Researcher: The target is a DUF4403 family protein from Deinococcus, possibly a single domain of it.

Its sequence is: MTPDLHPAASLTLPLRLPYSELSRLGTAWAAEQVFTLPLPTAPTLRVTNILLRAAGPRLSAAVSVQSNGLLGLKATFDLSGTPVLDRAGQVLTLEDVALNTRKDGLSGRLLSLLADARVTAYLARLARVDLGPRMAELRAQAQDRLPLTPVDGIEVAGTVTRLAVTGLEVTPDALLLTAVAGGDLRVTLKADGVLPPAQPVTVKPR

The starting minibinder, 77 residues long, is: SLNSALAFVFFYLVIGPDEDKPIFSVDGYSITIEKKGDNVIFIFENDKKRIRRTLKKKDVYEKLLELLKDAFEELDS

Structure prediction before any mutation:
């Protein structure tokens, strides 16, 4: 495979992740967990909703939480940061994370807990996505689709050697990831003429 | 190479999603592909030029090789 893969063709794929879908996935993930804050008494919270949006070049999440106590105190806070891609590690993180509480009057005590800088640091560490396993899975799935026959007389075969995320962009309605697929793909053609003649048949047929 | 470019374009056309605009990078060229209705739009680009070509979906498998050859020659001129 690699001996024949000179700066061969690569495929750059924009992967559009709407904030509505990211919000749904993030909420589902968070709902499976109980978050223990790094504070005296180790208070615990459940996340009931995450709503992502763009804020210029930053991502902002409106996070709704409920305490695990019998009172069920509720609050919504904003967690924002600049998304950053570690290309070598295939990890998506947030930088310059900020937590802003909202004065809504329902849960002032809960909001006071969330204002602690130790909570912000804890939440920033949780805002991390390892892309590597998913990219490896997608590469294997693409490989399993080979060989393929797009039309009689044409076969596409070869290997998909790499799939990795190489870029990201925050847009108003979606996070755009850029993935690069590398491989050594070849077309095999049959003589019965799916392609136009590459030789001087066109020149000679009169 | 031209064969590799052809292989990647065919691969995308068979299994790729319709809503995206993939960009192939081949030997210093890029090829952006957009599926739009009955058409497939190709944008060929290098450091200096950008060329737009359109084929009917039904014609792509027959005409793609010649399209790639012509586009690469024009980009190099």
């Amino acid at each position: 495979m690699t001996p024949d893969l000179h700066p061969a063709a690569s495929l750059t794929l924009p992967l559009r992740l709407p904030y509505s879908e990211l919000s749904r996935l993030g909420t589902a993930w968070a709902a499976e967990q109980v978050f223990t804050l790094p504070l005296p008494t180790a208070p615990t919270l459940r996340v009931t909703n995450i709503l992502l949006r763009a804020a210029g070049p930053r991502l902002s999440a409106a996070v709704s939480v409920q305490s695990n106590g019998l009172l069920g105190l509720k609050a919504t806070f904003d967690l924002s940061g600049t998304p950053v891609l570690d290309r070598a590690g295939q990890v998506l993180t947030l930088e310059d994370v900020a937590l802003n509480t909202r004065k809504d009057g329902l849960s002032g005590r809960l909001l006071s807990l969330l204002a602690d800088a130790r909570v912000t640091a804890y939440l920033a560490r949780l805002a991390r996505v390892d892309l590597g396993p998913r990219m490896a899975e997608l590469r294997a799935q693409a490989q399993d689709r080979l060989p393929l026959t797009p039309v009689d007389g044409i076969e596409v075969a070869g290997t998909v050697t790499r799939l990795a995320v190489t870029g990201l962009e925050v847009t108003p309605d979606a996070l755009l990831l850029t993935a690069v697929a590398g491989g050594d793909l070849r077309v095999t053609l049959k003589a019965d003429g799916v392609l136009p003649p590459a030789q001087p048949v066109t020149v000679k047929p009169r | 190479s031209l064969n590799s470019a052809l292989a990647f374009v065919f691969f995308y056309l068979v299994i790729g999603p319709d809503e995206d605009k993939p960009i192939f990078s081949v030997d210093g060229y890029s090829i952006t592909i957009e599926k739009k209705g009955d058409n497939v739009i190709f944008i060929f680009e290098n450091d200096k030029k950008r060329i737009r070509r359109t084929l009917k979906k039904k014609d792509v498998y027959e005409k793609l090789l010649e399209l790639l050859k012509d586009a690469f020659e024009e980009l190099d001129s």

Where is the site?

Modeller: The binder's first helix lies against target strands, loops and a helix, while its first strand pairs with the target strand carrying Ser10 and Thr12. All structures and binding outcomes here are computed predictions, not laboratory measurements. Each candidate is compared with the baseline, the best design up to that point.

Researcher: What happens when the binder takes Leu6 to Arg with Glu62 to Arg?

Modeller: Leu6, in the first helix, rests on target Val187; Glu62, in the second, has no regular partner on the target. The pair is predicted to bind worse, and the model cannot place the binder with confidence. Putting a charge at a hydrophobic contact may be responsible, but the two mutations cannot be separated.

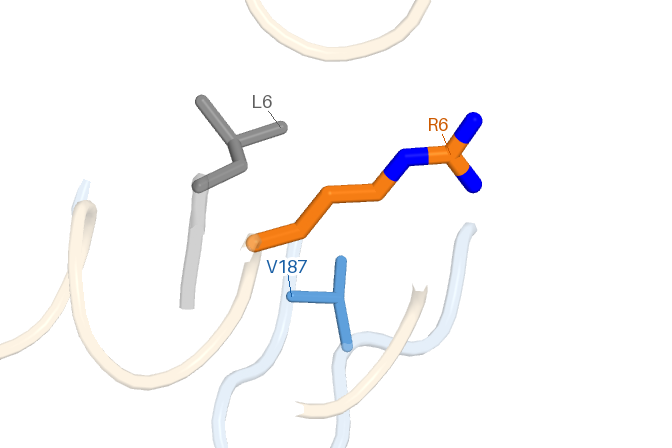
Binder Leu6 to Arg beside target Val187, with the old side chain gray, the new one orange and the target blue. Here and below, any dashes link polar atoms that lie close in one sampled model; the text follows the consensus of the predictions, so the two can differ.

Researcher: And Lys69 to Arg?

Modeller: Lys69, in the second helix, makes no lasting contact with the target. Predicted binding is about the same. Arginine keeps the charge and finds no partner either, so the starting design remains the baseline.

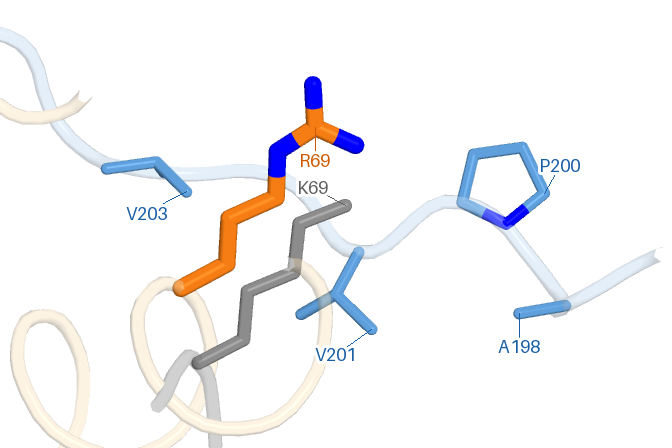
Binder Lys69 to Arg, with target Ala198, Pro200, Val201 and Val203.

Researcher: What about Ile15 to Trp with Glu62 to Asp?

Modeller: Ile15, in the first helix, meets target Arg145, while Glu62 is outside the interface. The predicted effect is neutral, and neither mutation is kept. Trp15 reaches target Gln141 and Ala142 as well as Arg145, and Asp62 stays unengaged. Covering more of this target helix seems to offer no automatic advantage.

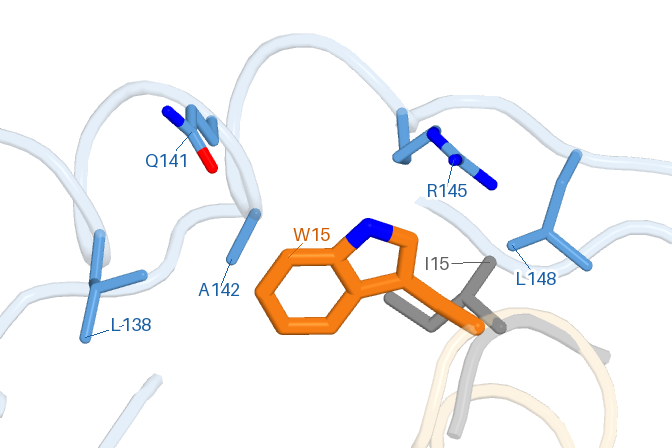
Binder Ile15 to Trp, with target Gln141, Ala142 and Arg145.

Researcher: How does Tyr61 to Met fare?

Modeller: Tyr61 extends from the second helix to target Pro150 and Val151. By the model, this candidate is about as likely to bind as the baseline, which stays. The pose shifts, but methionine meets the same residues, suggesting that a flexible nonpolar chain can stand in for the ring.

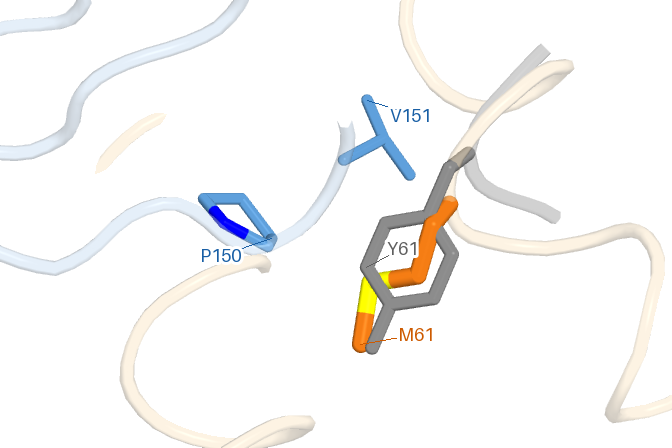
Binder Tyr61 to Met beside target Pro150 and Val151.

Researcher: What does Glu19 to Ile do?

Modeller: Glu19 sits in a binder loop without a consistent target contact. The mutation is predicted to stabilize the complex greatly, and it enters the baseline. The pose shifts, and Ile19 lies against target Leu13, Pro14 and Leu15. A hydrophobic side chain can probably cover this nonpolar patch, whereas glutamate would pay to shed its surrounding water.

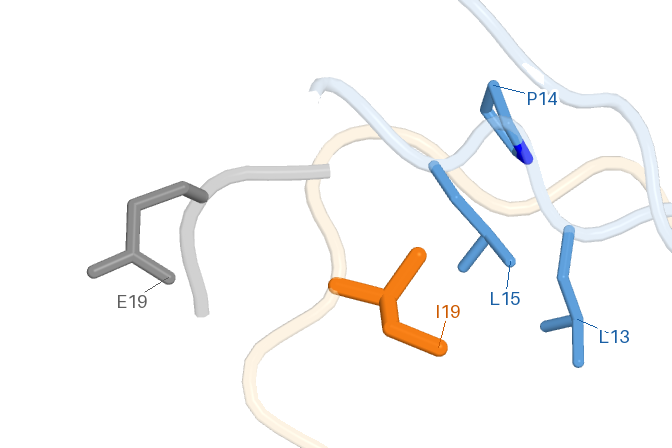
Binder Glu19 to Ile with target Leu13, Pro14 and Leu15, the old binder overlaid on the new pose.

Researcher: And Asn3 to Ile?

Modeller: Asn3, early in the first helix, touches target Val187 and hydrogen bonds to its backbone. The predicted effect is strongly negative. Isoleucine still touches Val187, but its side chain cannot form that bond, which likely helps position the helix. Binder Ala7 also loses target Arg186, and binder Phe8 loses target Gly183.

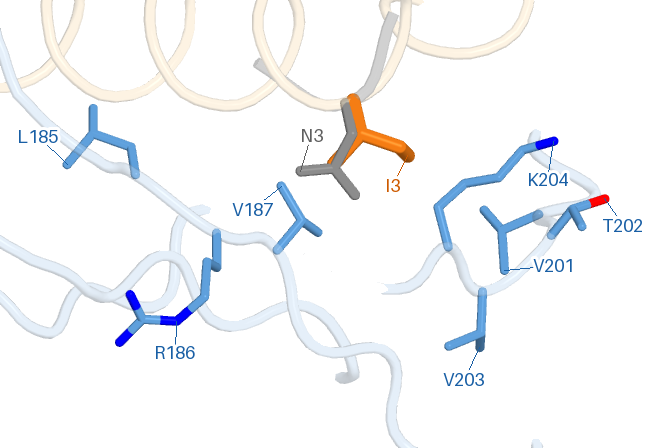
Binder Asn3 to Ile, with target Leu185, Arg186 and Val187.

Researcher: What comes of Ile19 to Lys?

Modeller: Ile19 covers target Leu13, Pro14 and Leu15. With lysine, the design is far less likely to bind, by the model. Lys19 has no settled contact with the target, just like the original glutamate, so the patch appears to want a nonpolar partner over a charge of either sign.

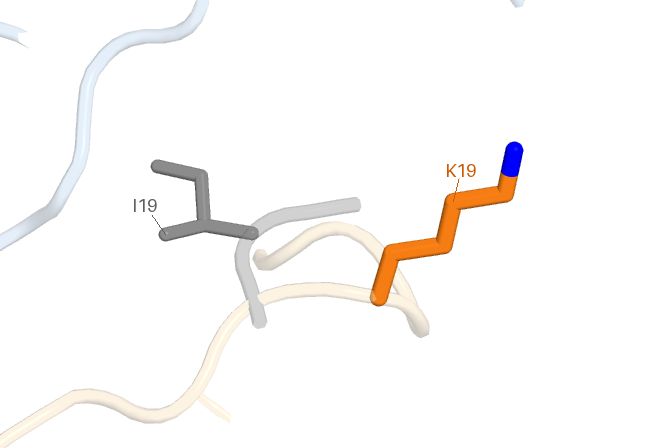
Binder Ile19 to Lys, the old binder overlaid on the new pose, with no target residue near enough to draw.

Researcher: How about Ile19 to Glu with Ser25 to Lys?

Modeller: Ile19 occupies that same patch, and Ser25, in the binder's first strand, pairs backbone to backbone with target Ser10. This candidate is predicted to bind much worse. Glu19 leaves the patch, although binder Pro22 picks up target Leu13 and Lys25 keeps the backbone bond. Given the earlier comparison of glutamate and isoleucine, position 19 could explain the loss; the lysine's share is unknown.

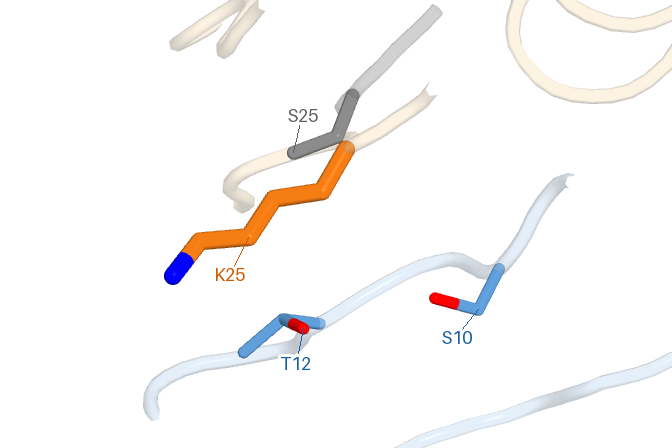
Binder Ser25 to Lys beside target Ser10 and Thr12.

Researcher: What is the prediction for Asp27 to Thr?

Modeller: Asp27, in a loop, only grazes target Ala8. The mutation is predicted to destabilize the complex. Thr27 brushes target Pro7 instead, and contacts appear elsewhere, including binder Phe11 with target Val160. These contacts do not explain the decline.

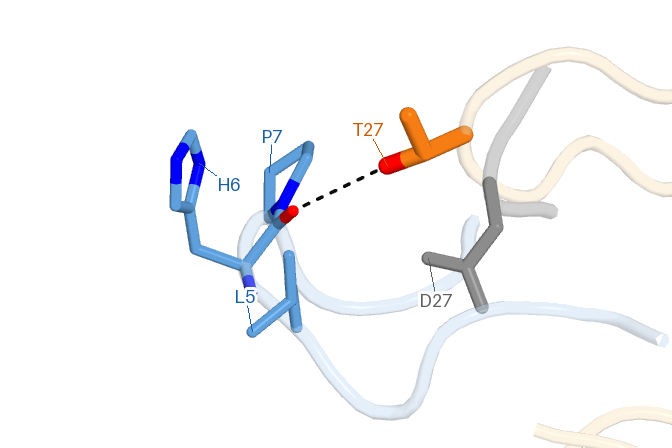
Binder Asp27 to Thr with target Leu5, His6 and Pro7, the old binder overlaid on the new pose.

Researcher: And Ser25 to Leu?

Modeller: Ser25 makes its backbone hydrogen bond to target Ser10. Here the predicted effect is negative. The bond survives, and some contacts form elsewhere, while binder Ile15 loses target Leu148. The cause is unclear, but leucine finds no packing partner on the target to reward its extra hydrophobic surface.

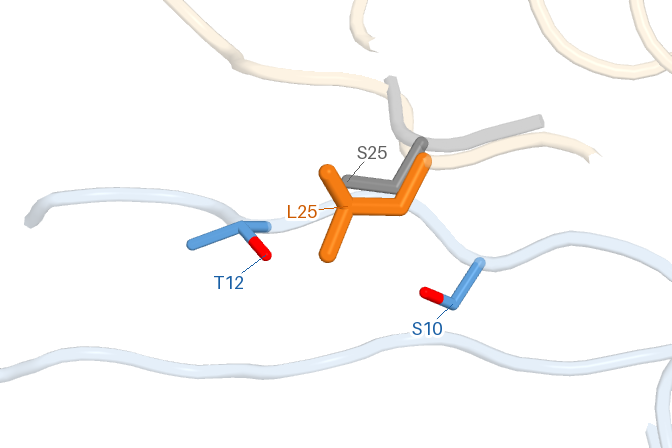
Binder Ser25 to Leu beside target Ser10 and Thr12.

Researcher: What about Leu2 to Ile with Ala7 to Glu?

Modeller: Both are in the first helix, where Leu2 has no regular target contact and Ala7 sits against target Leu185 and Arg186. Together the mutations are predicted to destabilize the complex severely, and no reliable pose emerges. A larger, charged side chain may not fit in alanine's space, though neither mutation is seen alone.

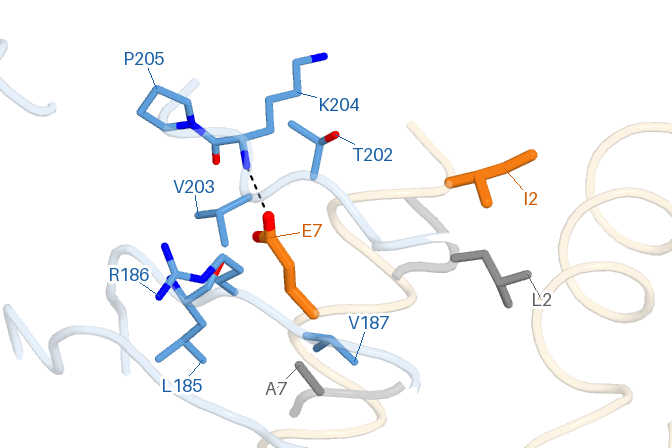
Binder Ala7 to Glu and Leu2 to Ile, with target Leu185, Arg186 and Val187.

Researcher: How does Phe10 to Tyr compare?

Modeller: Phe10, in the first helix, contacts target Pro150, Ile154 and Val156. The tyrosine candidate is predicted to bind better and becomes the baseline. Its ring keeps those partners. Elsewhere, binder Phe11 gains target Val160 and binder Tyr12 gains target Leu11 and Leu13, while binder Ile15 loses target Leu148. The helix may sit more favorably, but similar changes accompany Ser25 to Leu, so they are not a sufficient explanation.

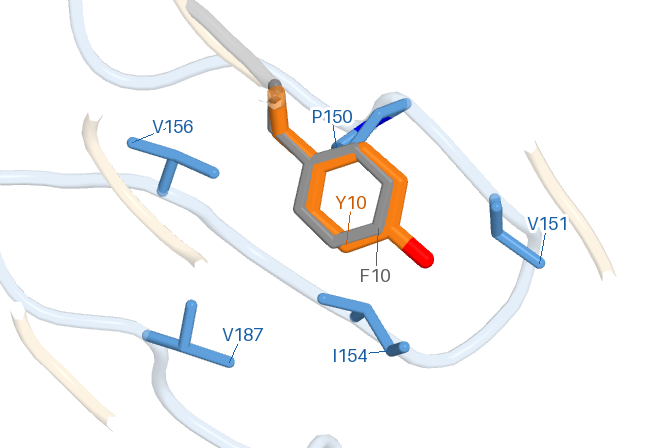
Binder Phe10 to Tyr, with target Pro150, Val151, Ile154 and Val156.

Researcher: What follows from Leu6 to Val?

Modeller: Leu6 leans on target Val187. The model makes this candidate less likely to bind. Val6 retains the contact, and binder Leu65 gains target Leu189. Valine is shorter and less suited to helices than leucine, and either property could contribute.

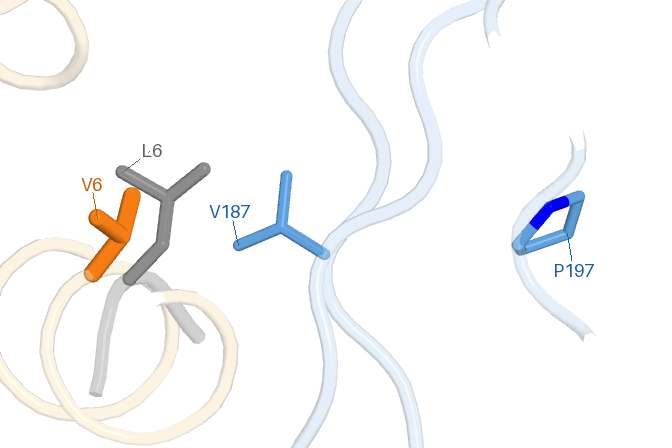
Binder Leu6 to Val, with target Val187 and Pro197.

Researcher: And Ile19 to Phe with Tyr61 to Met?

Modeller: Ile19 meets target Leu13, Pro14 and Leu15, and Tyr61 meets target Pro150 and Val151. The combination is predicted to bind worse. Phe19 loses Pro14, Met61 only skims its partners, and binder Phe8 loses target Leu11. Since Met61 is neutral on the starting design, the ring's fit at position 19 is a suspect, but the baseline now differs and either mutation could matter.

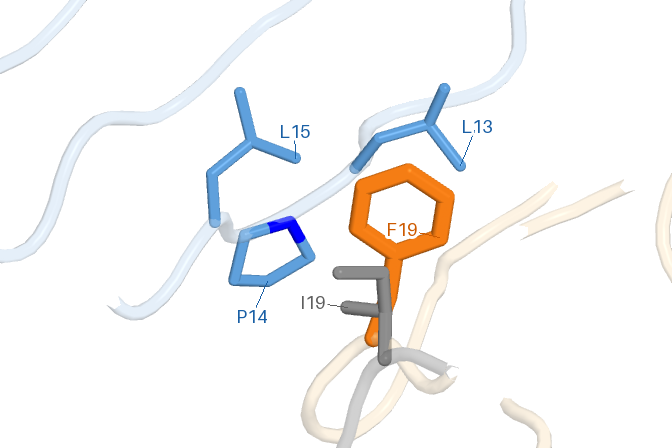
Binder Ile19 to Phe beside target Leu13, Pro14 and Leu15.

Researcher: What does Phe11 to Glu do?

Modeller: Phe11 points from the first helix into a pocket of target Ala142, Leu146, Leu148, Val160 and Leu185. The predicted effect is negative and large. The model gives no dependable placement for the binder, plausibly because burying a carboxylate among these nonpolar residues is costly.

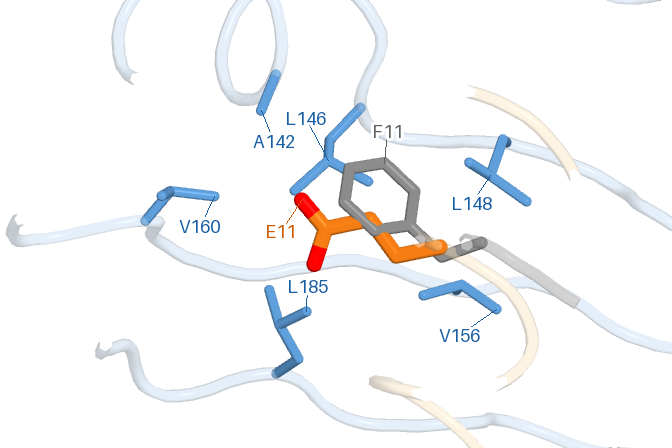
Binder Phe11 to Glu, with target Ala142, Leu146, Leu148, Val160 and Leu185.

Researcher: And Phe11 to Ile?

Modeller: This replaces the same ring in the same pocket, and the candidate is predicted to bind far worse. Ile11 touches target Leu146, Val156 and Leu185 but misses Ala142, Leu148 and Val160. Binder Tyr12 also loses target Leu11 and Leu13. Hydrophobicity alone seems insufficient: the pocket probably needs the ring's size and shape.

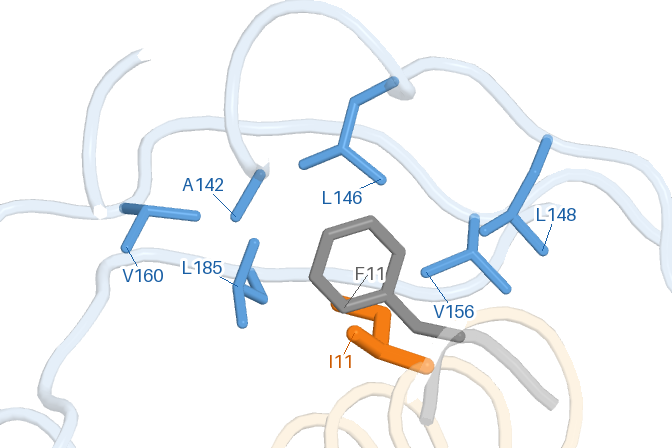
Binder Phe11 to Ile, with target Ala142, Leu146, Leu148, Val156, Val160 and Leu185.

Researcher: What about Leu2 to Phe with Gly16 to Phe?

Modeller: Neither Leu2 nor Gly16, in the loop after the first helix, holds a contact with the target. The pair is predicted to stabilize the complex, and both join the baseline. Phe16 reaches target Leu13, while Phe2 has no steady partner. Nearby contacts rearrange: binder Phe11 trades target Leu148 for Leu11, and binder Tyr12 gives up target Leu13. Extra cover for the nonpolar patch is a plausible reason, though the gain belongs to the pair.

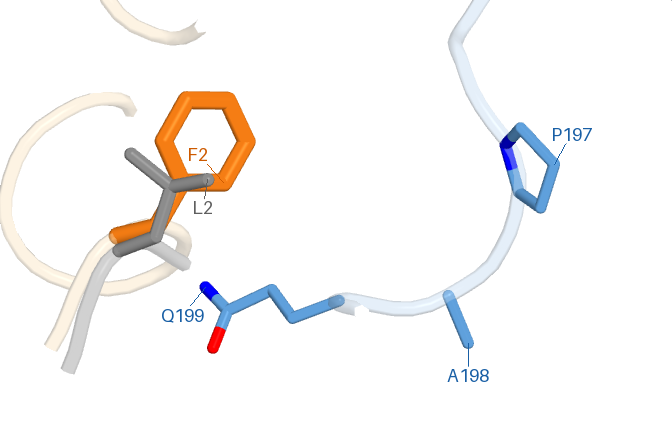
Binder Leu2 to Phe, with target Pro197, Ala198 and Gln199.

Researcher: How does Phe16 to His with Leu65 to Ile fare?

Modeller: Phe16 lies on target Leu13, and Leu65, in the second helix, has no persistent target contact. This candidate is less likely to bind, by the model. His16 makes only glancing contact with Leu13, as Ile65 does with target Ile154, Leu195 and Pro196. A smaller, more polar ring may cover leucine poorly, but Ile65 could also contribute.

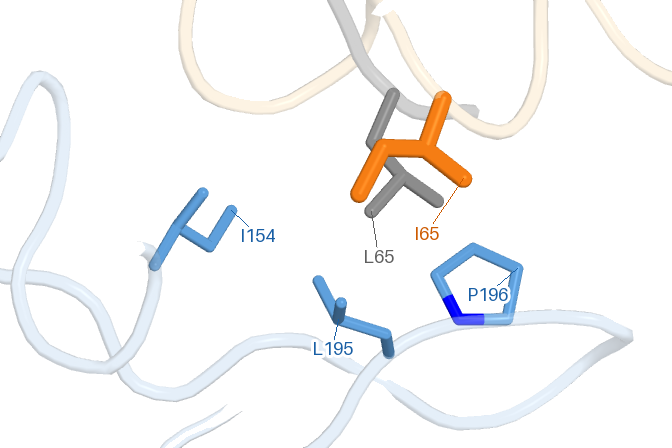
Binder Leu65 to Ile, with target Ile154, Leu195 and Pro196.

Researcher: Which design comes out best overall?

Modeller: The one carrying Leu2 to Phe, Phe10 to Tyr, Gly16 to Phe and Glu19 to Ile. It is predicted to bind far better than the start, with a confidently modelled interface.

Its sequence is: SFNSALAFVYFYLVIFPDIDKPIFSVDGYSITIEKKGDNVIFIFENDKKRIRRTLKKKDVYEKLLELLKDAFEELDS

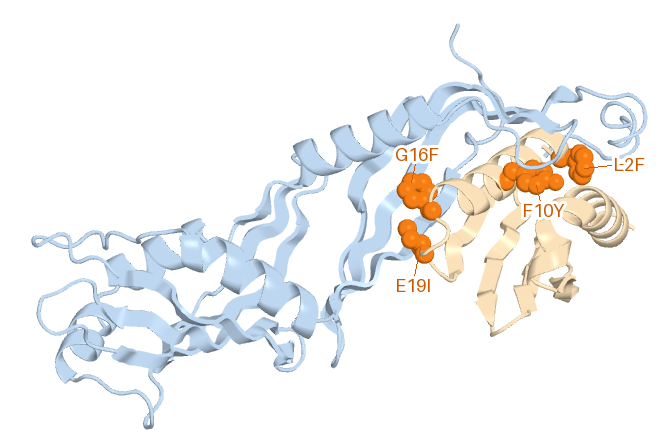
The whole final complex, with the target pale blue, the binder pale orange and side chains that differ from the start as orange spheres.

Researcher: What does this target want from a binder?

Modeller: The predictions favor a largely hydrophobic helix face beside a paired strand. On the binder's helix, they prefer phenylalanine at 11 for the pocket around target Leu146 and Leu185, and tyrosine at 10 against target Pro150, Ile154 and Val156. Binder Leu6 and the hydrogen-bonding Asn3 both engage target Val187. Keeping binder Ala7 small looks prudent, though that rests on a double mutation.

In the binder's loop, they favor isoleucine at 19 over target Leu13, Pro14 and Leu15. Phenylalanine at 16 adjoins that patch, with support only in combination with Phe2. Binder Ile23 and Ser25 supply the backbone pairing to target Thr12 and Ser10.

The predictions argue against charge at binder positions 11 and 19, and against shrinking Phe11 or Leu6. They also disfavor replacing the polar Asn3 with isoleucine, Ser25 with leucine or Asp27 with threonine. Added hydrophobicity appears most useful where it meets a nonpolar target surface of matching shape without sacrificing a hydrogen bond.